Mutating a minibinder against a YlxR family protein

A methionine on a helix sits at the heart of this binding site, with a proline beside it, a short strand nearby and a long, loop-rich tail beyond. The target is a YlxR family protein from Propionibacteriaceae, possibly just one domain of it, and the binder has 93 residues. Every structure and change in binding described here is a computer prediction, not an observation.

Target sequence: MSKGRAKLVPVNRPERTCIGCRGREQKSELLRLVRKSAVIVVDLKQSGPGRGAYLHRSPDCLDLAIRRRAVGRALKCPPVDGGQVASVVMPLLEARAVSQISDAAT

Starting binder: MKIKRIGNYLIANVGDKYILNPLGKPDKIIIIKVEKKKDGKYDVTIQELTFDLKKGEAIIKPNNKPKIILETKSKKEAEKKLEEVMEEKIKEQ

Modelled complex:
């Protein structure tokens, strides 16, 4: 007997692990990082081919991912420039309202 | 690395670089960096880049070539200049 083909609707909330904090989150709430040639880009539609790395839109998660070299490891590619990763992710952080730290300059 | 908001900038220090993203101009990225050359000297450079959205992707494009603002044999002098330029830049807003 074959399995029934009843009208099972798959749960449409897939989860992924953030490469920064290692926490689980709905895929739609994470940034998908992919490698294109020699640079990292953010796949906003999350529909592009190939391996992706997933990251919360949080400064802390970005910091952890860069410090731990997690982007290259997750993408299984040569080491990536953390500055390039930061430059493409920083404009997309939800915590652009991050608590202001006083300017130390006088 | 620390990512901080200072004044009107989101700032990351990554290796020998500062990455600045003005909060009022979110599509602008400024990179200030120290680069060691083959001859053992160090360049301190500044470059502006554009954050851009293209067909469902977020990408970074350079606006201009990096400008050299100091060349020196001293790594310590280059690092000091890096800090000075970052501090000057965030005060321009």
């Amino acid at each position: 007997m074959s399995k029934g083909r009843a009208k099972l609707v798959p749960v449409n909330r897939p989860e992924r692990t953030c490469i920064g904090c290692r926490g689980r989150e709905q895929k739609s709430e994470l940034l998908r990082l992919v490698r294109k040639s020699a640079v990292i880009v953010v796949d906003l539609k999350q529909s592009g081919p190939g391996r992706g790395a997933y990251l919360h839109r949080s400064p802390d998660c970005l910091d952890l991912a860069i410090r731990r070299r997690a982007v290259g490891r997750a993408l299984k590619c040569p080491p990536v420039d953390g500055g390039q990763v930061a430059s493409v992710v920083m404009p997309l952080l939800e915590a652009r309202a991050v608590s202001q730290i006083s300017d130390a300059a006088t | 690395m620390k990512i901080k908001r200072i004044g009107n900038y989101l700032i990351a220090n990554v290796g020998d670089k500062y990455i600045l993203n003005p909060l009022g101009k979110p599509d602008k990225i400024i990179i200030i960096k120290v680069e060691k050359k083959k001859d053992g000297k160090y360049d301190v450079t500044i470059q502006e880049l554009t954050f851009d959205l293209k067909k469902g992707e977020a990408i970074i494009k350079p606006n201009n070539k990096p400008k050299i603002i100091l060349e020196t044999k001293s790594k310590k002098e280059a690092e000091k200049k890096l800090e000075e330029v970052m501090e000057e830049k965030i005060k321009e807003q």

The binder's strands lie across the target helix carrying Ser87, Val88, Met90 and Pro91, and one runs alongside the target's Val41 and Val42. Each design adds mutations to the running best, initially the starting binder. Mutated residues are always the binder's, and the partners they touch are the target's.

The first design combines Val14Glu, Leu23Glu, Phe51Lys and Leu53Arg. Val14 rests on Gly82 and Gly83, Phe51 covers Val88, Pro91 and Leu92, and the leucines graze Arg96 and Leu44, respectively. Predicted affinity falls sharply. Neither glutamate finds a steady partner, and although Arg53 leans on Leu44, Lys51 no longer reaches Leu92. Charges probably make poor replacements on these largely nonpolar surfaces.

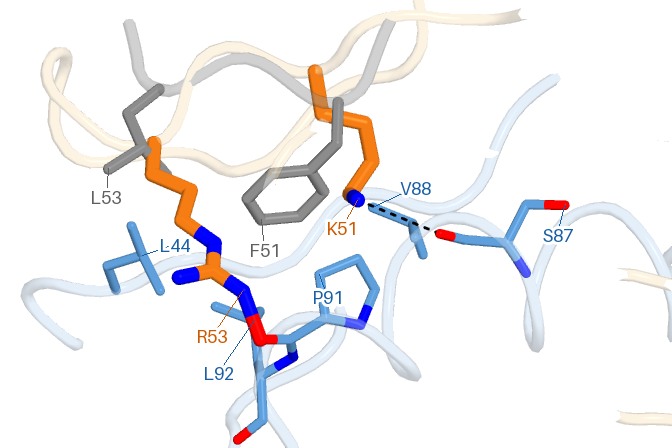
Phe51Lys and Leu53Arg near the target's Leu44, Val88, Pro91 and Leu92, with old side chains gray, new ones orange and target residues blue. Dashes in these pictures mark polar contacts in a single prediction; the text follows the consensus of the predictions, so the two can differ.

Next come Arg5Tyr, Leu10Tyr and Ile59Val. Arg5 brushes Val98 and Ser99, Leu10 lies against Met90, and Ile59 against Val41. The model points to a loss of affinity. Val59 keeps its partner, but Tyr5 has none and Tyr10 only skims Met90 and Ala95, suggesting that a rigid ring fits poorly there.

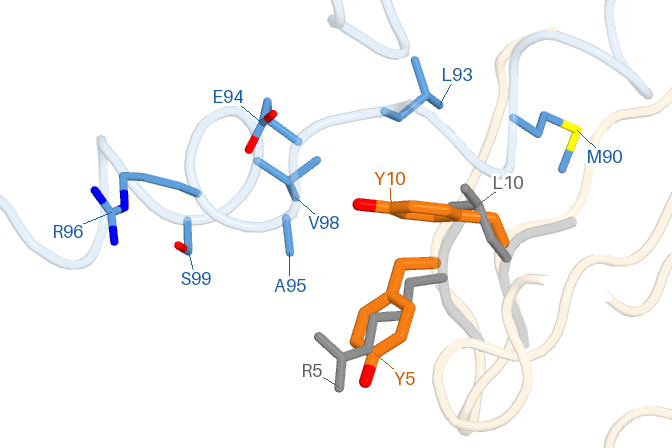
Leu10Tyr and Arg5Tyr near the target's Met90, Ala95, Val98 and Ser99.

Ile19Leu, Asn21Trp and Phe51Trp all face the central helix. Ile19 touches Gly83, Ser87 and Met90, Asn21 meets Pro91 and hydrogen-bonds to Arg96, and Phe51 covers its nonpolar patch. These mutations are expected to weaken binding greatly. The model cannot place the binder reliably, so crowding by the tryptophans is only a guess.

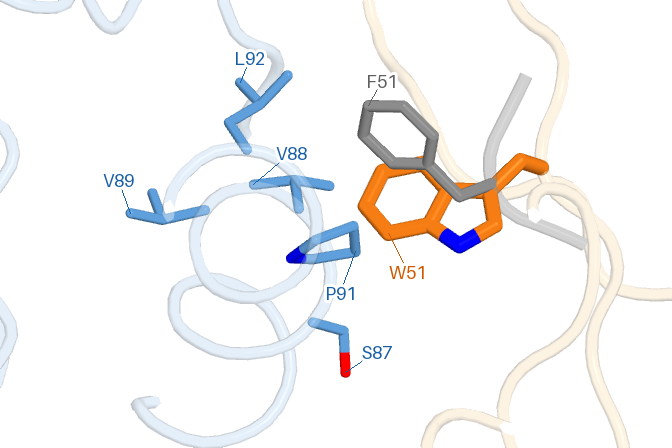
Phe51Trp near the target's Val88, Pro91 and Leu92.

Another design carries Ile6Tyr, Phe51Ile and Gly56Arg. Ile6 has no steady partner, Phe51 spans Val88 to Leu92, and Gly56 forms a backbone hydrogen bond with Leu44. Relative to the running best, this is a poorer predicted binder. Tyr6 stays unengaged, Arg56 trades the backbone bond for packing, and Ile51 merely grazes Ser87. Being hydrophobic may not suffice at position 51 without the ring's shape.

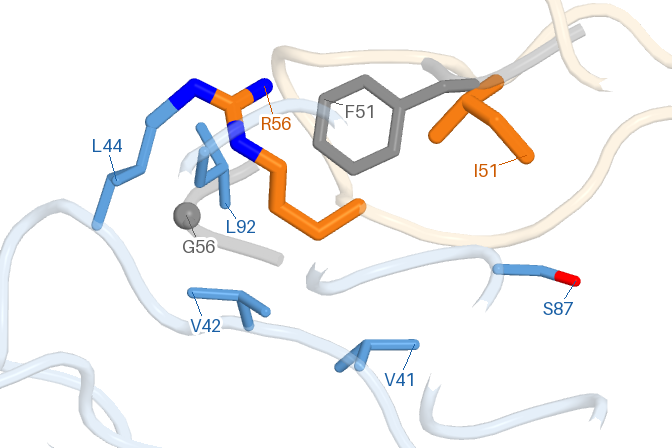
Gly56Arg and Phe51Ile near the target's Leu44, Ser87 and Leu92, with the old binder laid onto the new pose.

Arg5Met, Ile19Gln and Glu57Gln alter a light touch on Val98 and Ser99, the packing against Ser87 and Met90, and a salt bridge with Lys36, respectively. The modelled complex is much less stable. No trustworthy pose emerges, though neutralizing Glu57 and putting an amide against Met90 could both be costly.

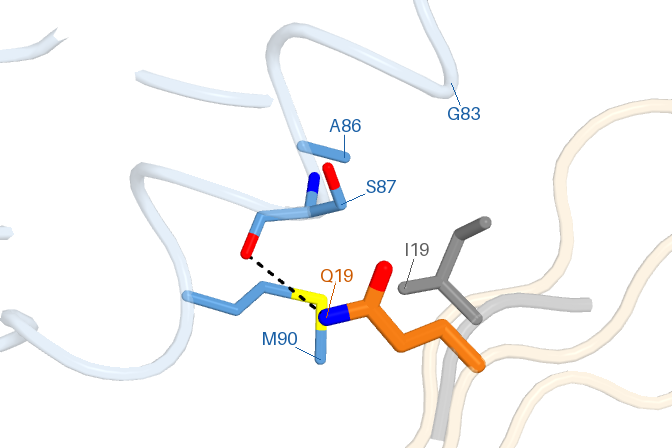
Ile19Gln near the target's Gly83, Ser87 and Met90.

In the design with Lys2Val, Ala12Leu and Ile90Thr, the original lysine brushes Asp63, the alanine touches Met90, and the isoleucine, on the binder's helix, has no steady partner. Predicted affinity decreases. Val2 meets Asp63, Leu12 retains Met90, and binder Arg5 gains a backbone bond to Ala104. However, other contacts with Leu62, Asp63 and Pro91 disappear, perhaps because the larger leucine pushes the sheet outward.

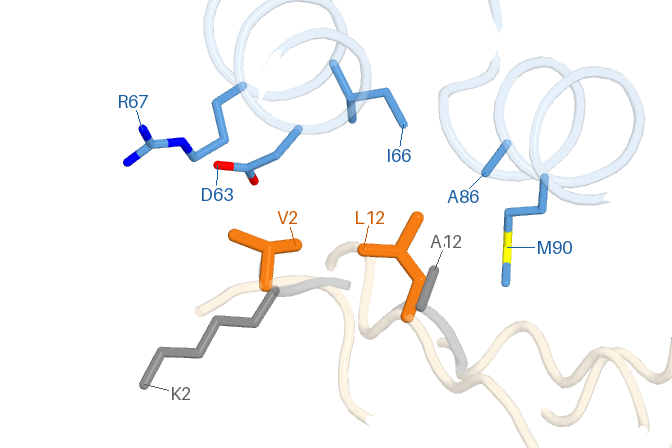
Ala12Leu and Lys2Val near the target's Asp63, Ile66 and Met90.

Leu10Lys, Leu23Lys and Ala58Pro come together. Leu10 touches Met90, Leu23 grazes Arg96, and Ala58 pairs its backbone with Val42. The prediction is a large loss of affinity. Lys10 adds a hydrogen bond to the Met90 backbone and Lys23 finds nothing, while the pose shifts and Pro58 ends up against Val88. Proline has no amide hydrogen, so it plausibly disrupts the strand pairing.

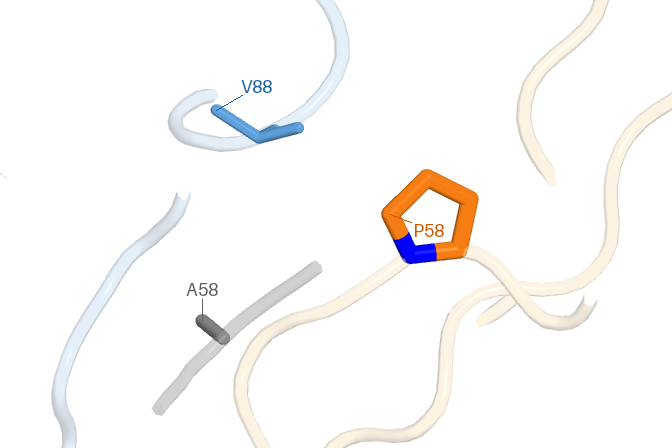
Ala58Pro near the target's Val88, with the old binder laid onto the new pose.

The following design has Ile6Asn, Lys17Arg, Ile19Thr and Ile59Met. Ile6 is unengaged, Lys17 forms a salt bridge with Asp81, Ile19 sits on the central helix, and Ile59 on Val41. This set is computed to reduce affinity strongly. Arg17 keeps the bridge and adds a bond to Ser87, and Met59 holds Val41. Thr19 loses Gly83 and binder Ala58 loses its packing with Val42, changes that hardly explain so large a drop.

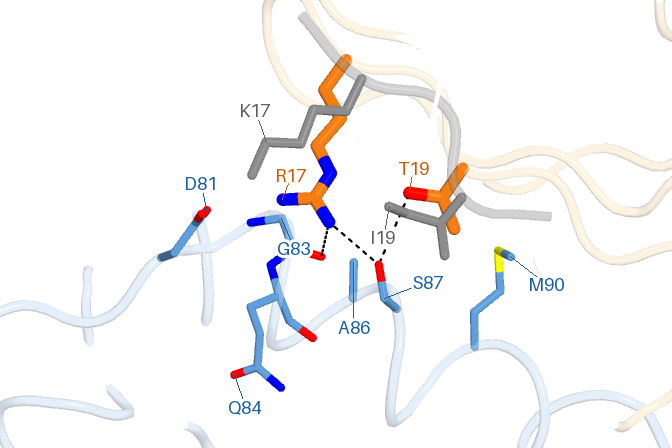
Ile19Thr and Lys17Arg near the target's Asp81, Gly83, Ser87 and Met90.

Consider Lys4Ile, Leu10Trp, Asn21Gln and Lys91Arg. Neither lysine has a steady partner, while Leu10 touches Met90 and Asn21 touches Pro91 and Arg96. The result is a poorer predicted binder than the running best. Trp10 leaves Met90 for Arg96, Ala97 and Val98, and Gln21 keeps only Arg96. Contact with the tail apparently fails to repay a looser hold on the helix.

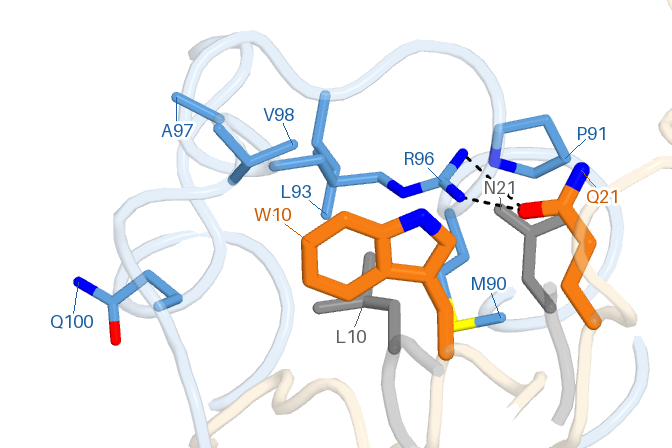
Leu10Trp and Asn21Gln near the target's Met90, Pro91, Arg96 and Val98.

Lys2Ile, Leu10Ile, Ala12Pro and Val14His replace residues that brush Asp63 (Lys2), rest on Met90 (Leu10 and Ala12) and cover Gly82 and Gly83 (Val14). With them, the complex is expected to be far less stable. Its geometry is too uncertain to read, although a proline within the strand is one suspect.

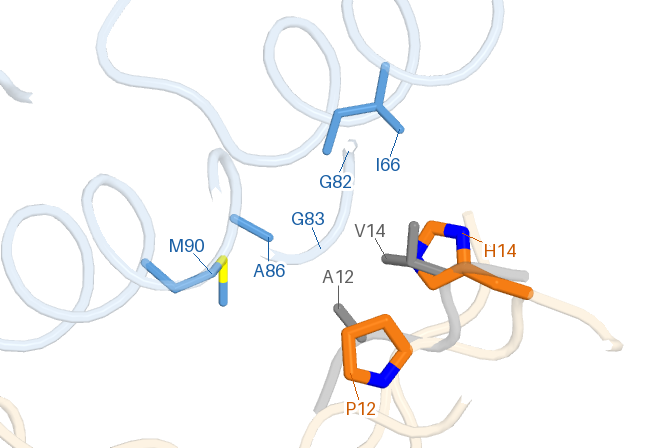
Val14His and Ala12Pro near the target's Gly82, Gly83 and Met90.

Then come Ile3Met, Gly7Asn and Ile19Pro. Ile3 contacts Pro59 and Leu62, Gly7 has no steady partner, and Ile19 lies on the central helix. Predicted affinity roughly holds, and the running best stays. Met3 and Pro19 are out of contact in a shifted pose, where Asn7 meets Asp63 and Ile66 and the binder's Lys4 and Ile6 reach Met90. This new arrangement may offset the losses.

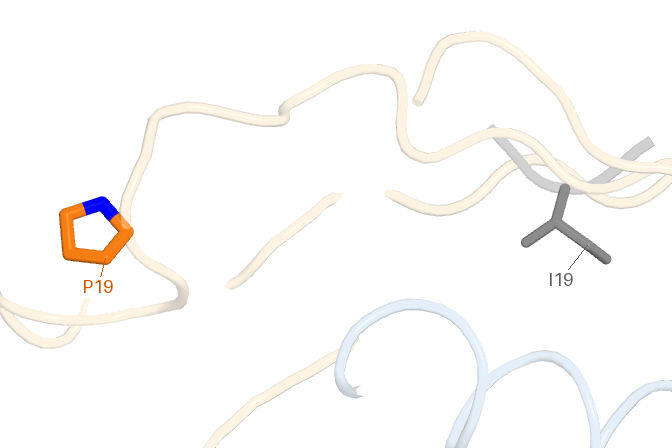
Ile19Pro, with the old binder laid onto the new pose and no target residue near enough to draw.

Ile3Val, Asn21Glu and Phe51Ala change the side chains facing Pro59 and Leu62, Pro91 and Arg96, and the Val88 patch, respectively. The model signals a steep loss of affinity. It offers no dependable pose, but shrinking hydrophobic side chains would be expected to leave gaps.

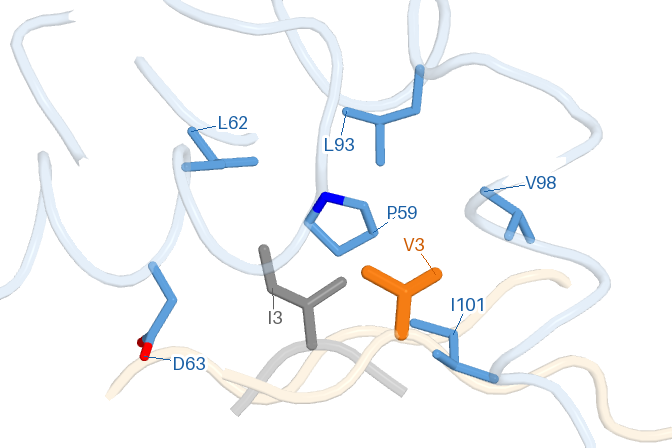
Ile3Val near the target's Pro59, Leu62 and Leu93.

Ile6Thr, Leu23Ala, Ile29Lys and Glu57Gln follow. Ile6 is unengaged, Leu23 skims Arg96, Ile29 rests on Ser87 and Pro91, and Glu57 pairs with Lys36. The combination is predicted to weaken binding severely. The binder's placement is unresolved, so the missing salt bridge and the charge at position 29 remain only possible causes.

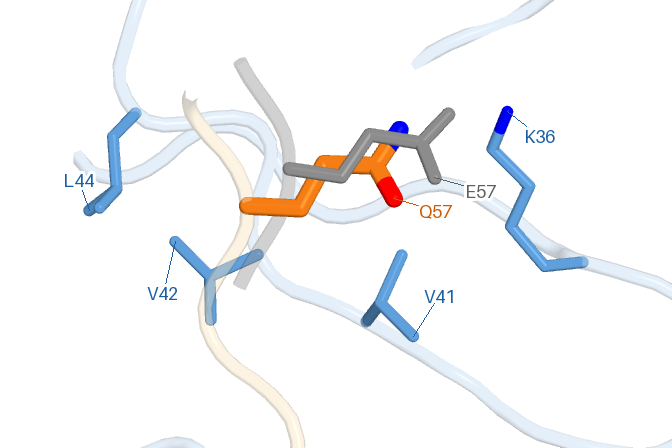
Glu57Gln near the target's Lys36, Val41 and Val42.

Another design introduces Met1Phe, Ile6Leu, Ile29Phe and Ile60Tyr. Met1 touches Asp63, Ile6 has no steady partner, and Ile29 and Ile60 flank Ser87, reaching Pro91 and Val88, respectively. Modelled binding is much poorer than for the running best. There are no reliable contacts to inspect, though the rings may be too bulky.

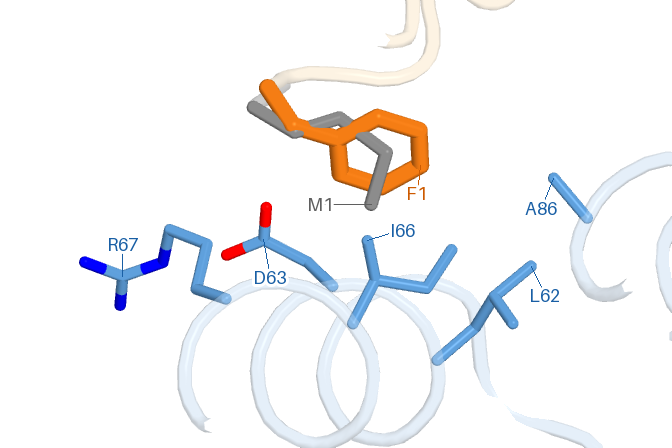
Met1Phe near the target's Leu62, Asp63 and Ile66.

Lys4Ile, Leu23Pro and Ala58Tyr replace an unengaged lysine, a leucine grazing Arg96 and the alanine paired with Val42. The predicted complex is far less stable. Again no pose is convincing, and a tyrosine may simply lack room where the strands meet.

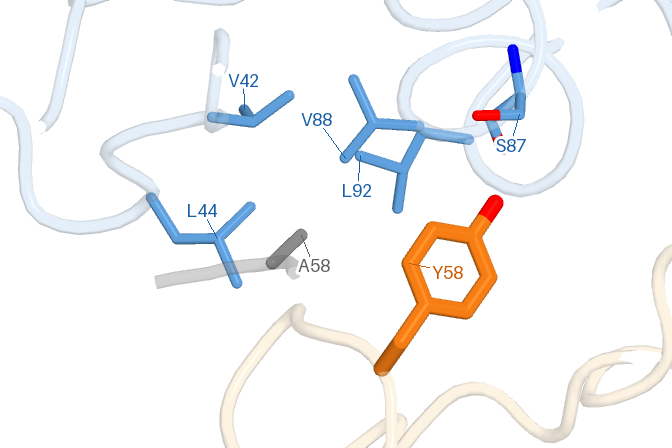
Ala58Tyr near the target's Val42, Leu44 and Val88, with the variant laid onto the earlier design's pose.

Now take Ile3Leu, Ile6Leu and Leu10Lys. Ile3 touches Pro59 and Leu62, Ile6 has no steady partner, and Leu10 touches Met90. Predicted affinity increases, and this design becomes the running best. Leu3 contacts Pro59, Met90 and Val98, Leu6 reaches Ile101, and binder Arg5 bonds to the backbone of Val98 and Ser99. Lys10 lies along Met90 and Val98 while hydrogen-bonding to the backbone of Met90 and Leu93.

Lysine suits such a spot because its carbon chain can pack while its charged tip meets carbonyls at the end of a helix. The gain probably reflects a better hold on the tail, but no mutation earns sole credit, and both Leu10Lys and Ile6Leu appeared earlier in losing combinations.

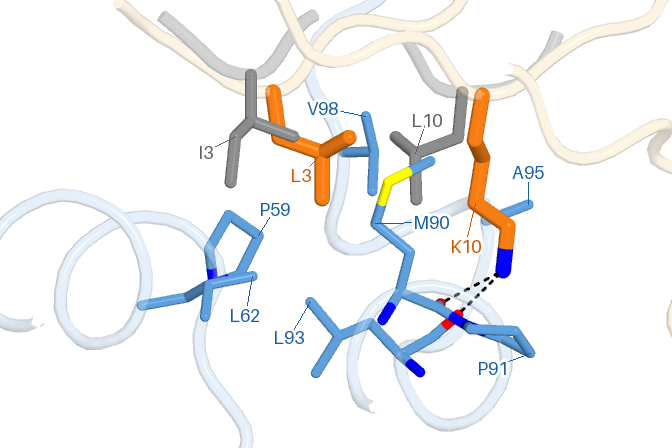
Ile3Leu and Leu10Lys near the target's Pro59, Met90, Leu93 and Val98.

Onto this binder go Lys4Phe, Asn21Gln and Lys54Ser. Lys4 now touches Ile101, Asn21 touches Pro91, and Lys54 has no steady partner. The model suggests little change in affinity, so the mutations are not kept. Gln21 retains Pro91, and Phe4 takes up Val98 as the binder's Leu3 and Arg5 release it. Leu3 gains Leu93 and Ala95, making this look like an even exchange.

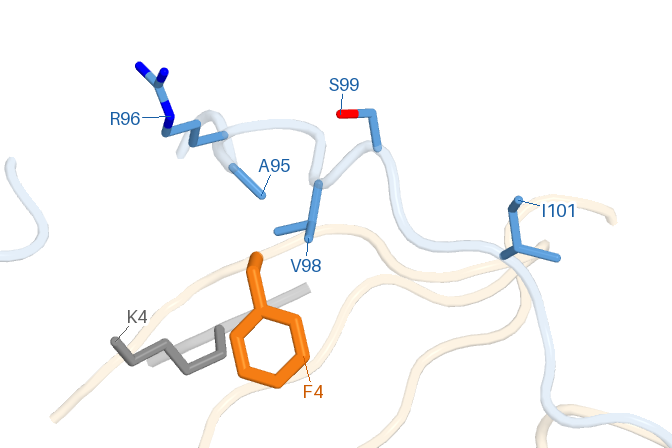
Lys4Phe near the target's Val98, Ser99 and Ile101.

Lys4Phe and Asn21Gln then return with Lys17Gln and Ile60Leu. Lys4 and Asn21 touch Ile101 and Pro91 as before, Lys17 bridges to Asp81, and Ile60 rests on Ser87 and Val88. This set is predicted to enhance affinity and becomes the running best. Phe4 contacts Val98 and Ala104, binder Lys2 reaches Ala105, and Gln21 and Leu60 keep their predecessors' partners. Gln17 gives up the salt bridge, which therefore seems dispensable. The advantage over the previous design could come from Gln17, Leu60 or retaining Lys54, and the contacts do not settle which.

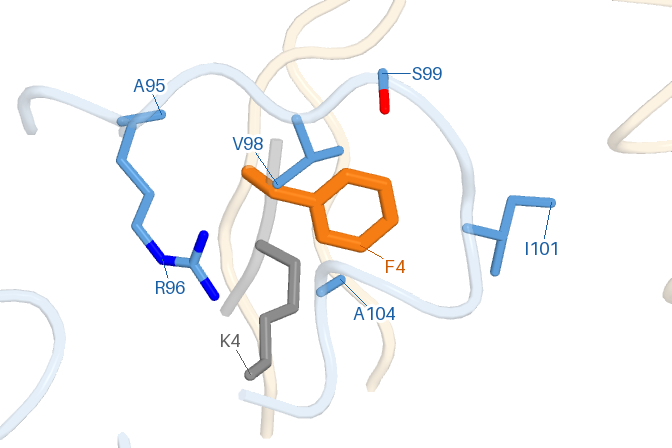
Lys4Phe near the target's Val98, Ile101 and Ala104.

That design is the best overall. It carries Ile3Leu, Lys4Phe, Ile6Leu, Leu10Lys, Lys17Gln, Asn21Gln and Ile60Leu, has a confidently modelled interface, and is predicted to bind better than the start.

Final binder: MKLFRLGNYKIANVGDQYILQPLGKPDKIIIIKVEKKKDGKYDVTIQELTFDLKKGEAILKPNNKPKIILETKSKKEAEKKLEEVMEEKIKEQ

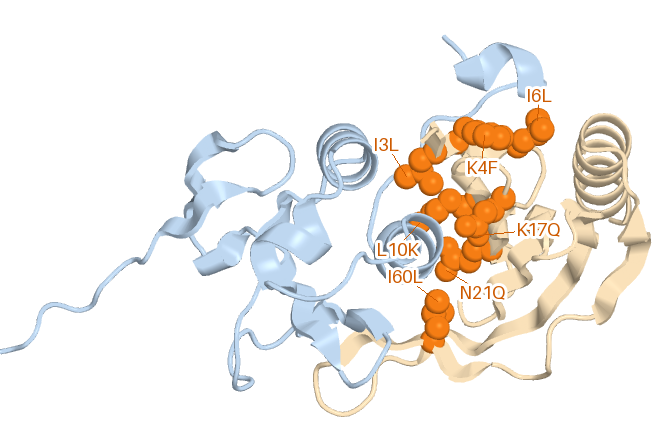
The whole final complex, with the target pale blue, the binder pale orange and side chains that differ from the start as orange spheres.

The predictions favor a binder that covers the target's central helix and holds the tail beyond it. Around Met90, they favor binder Leu3, a small Ala12, an aliphatic Ile19 and a lysine at position 10 that reaches the helix's terminal carbonyls. Phe51 suits Val88, Pro91 and Leu92, and every design replacing it fares worse, while a modest amide at 21 and an aliphatic residue at 60 complete the cover. Along the tail, they favor hydrophobic side chains at binder positions 4 and 6, with backbone hydrogen bonds from Arg5. Along the target's strand, they favor keeping binder Gly56 and Ala58 for backbone pairing and Glu57 opposite Lys36.

The predictions generally disfavor rings at binder positions 10, 29, 58 and 60, proline at 12 or 58, polar residues at 19, and charges at 14, 29 or 51. Because the mutations always came in groups, these are tendencies rather than isolated effects.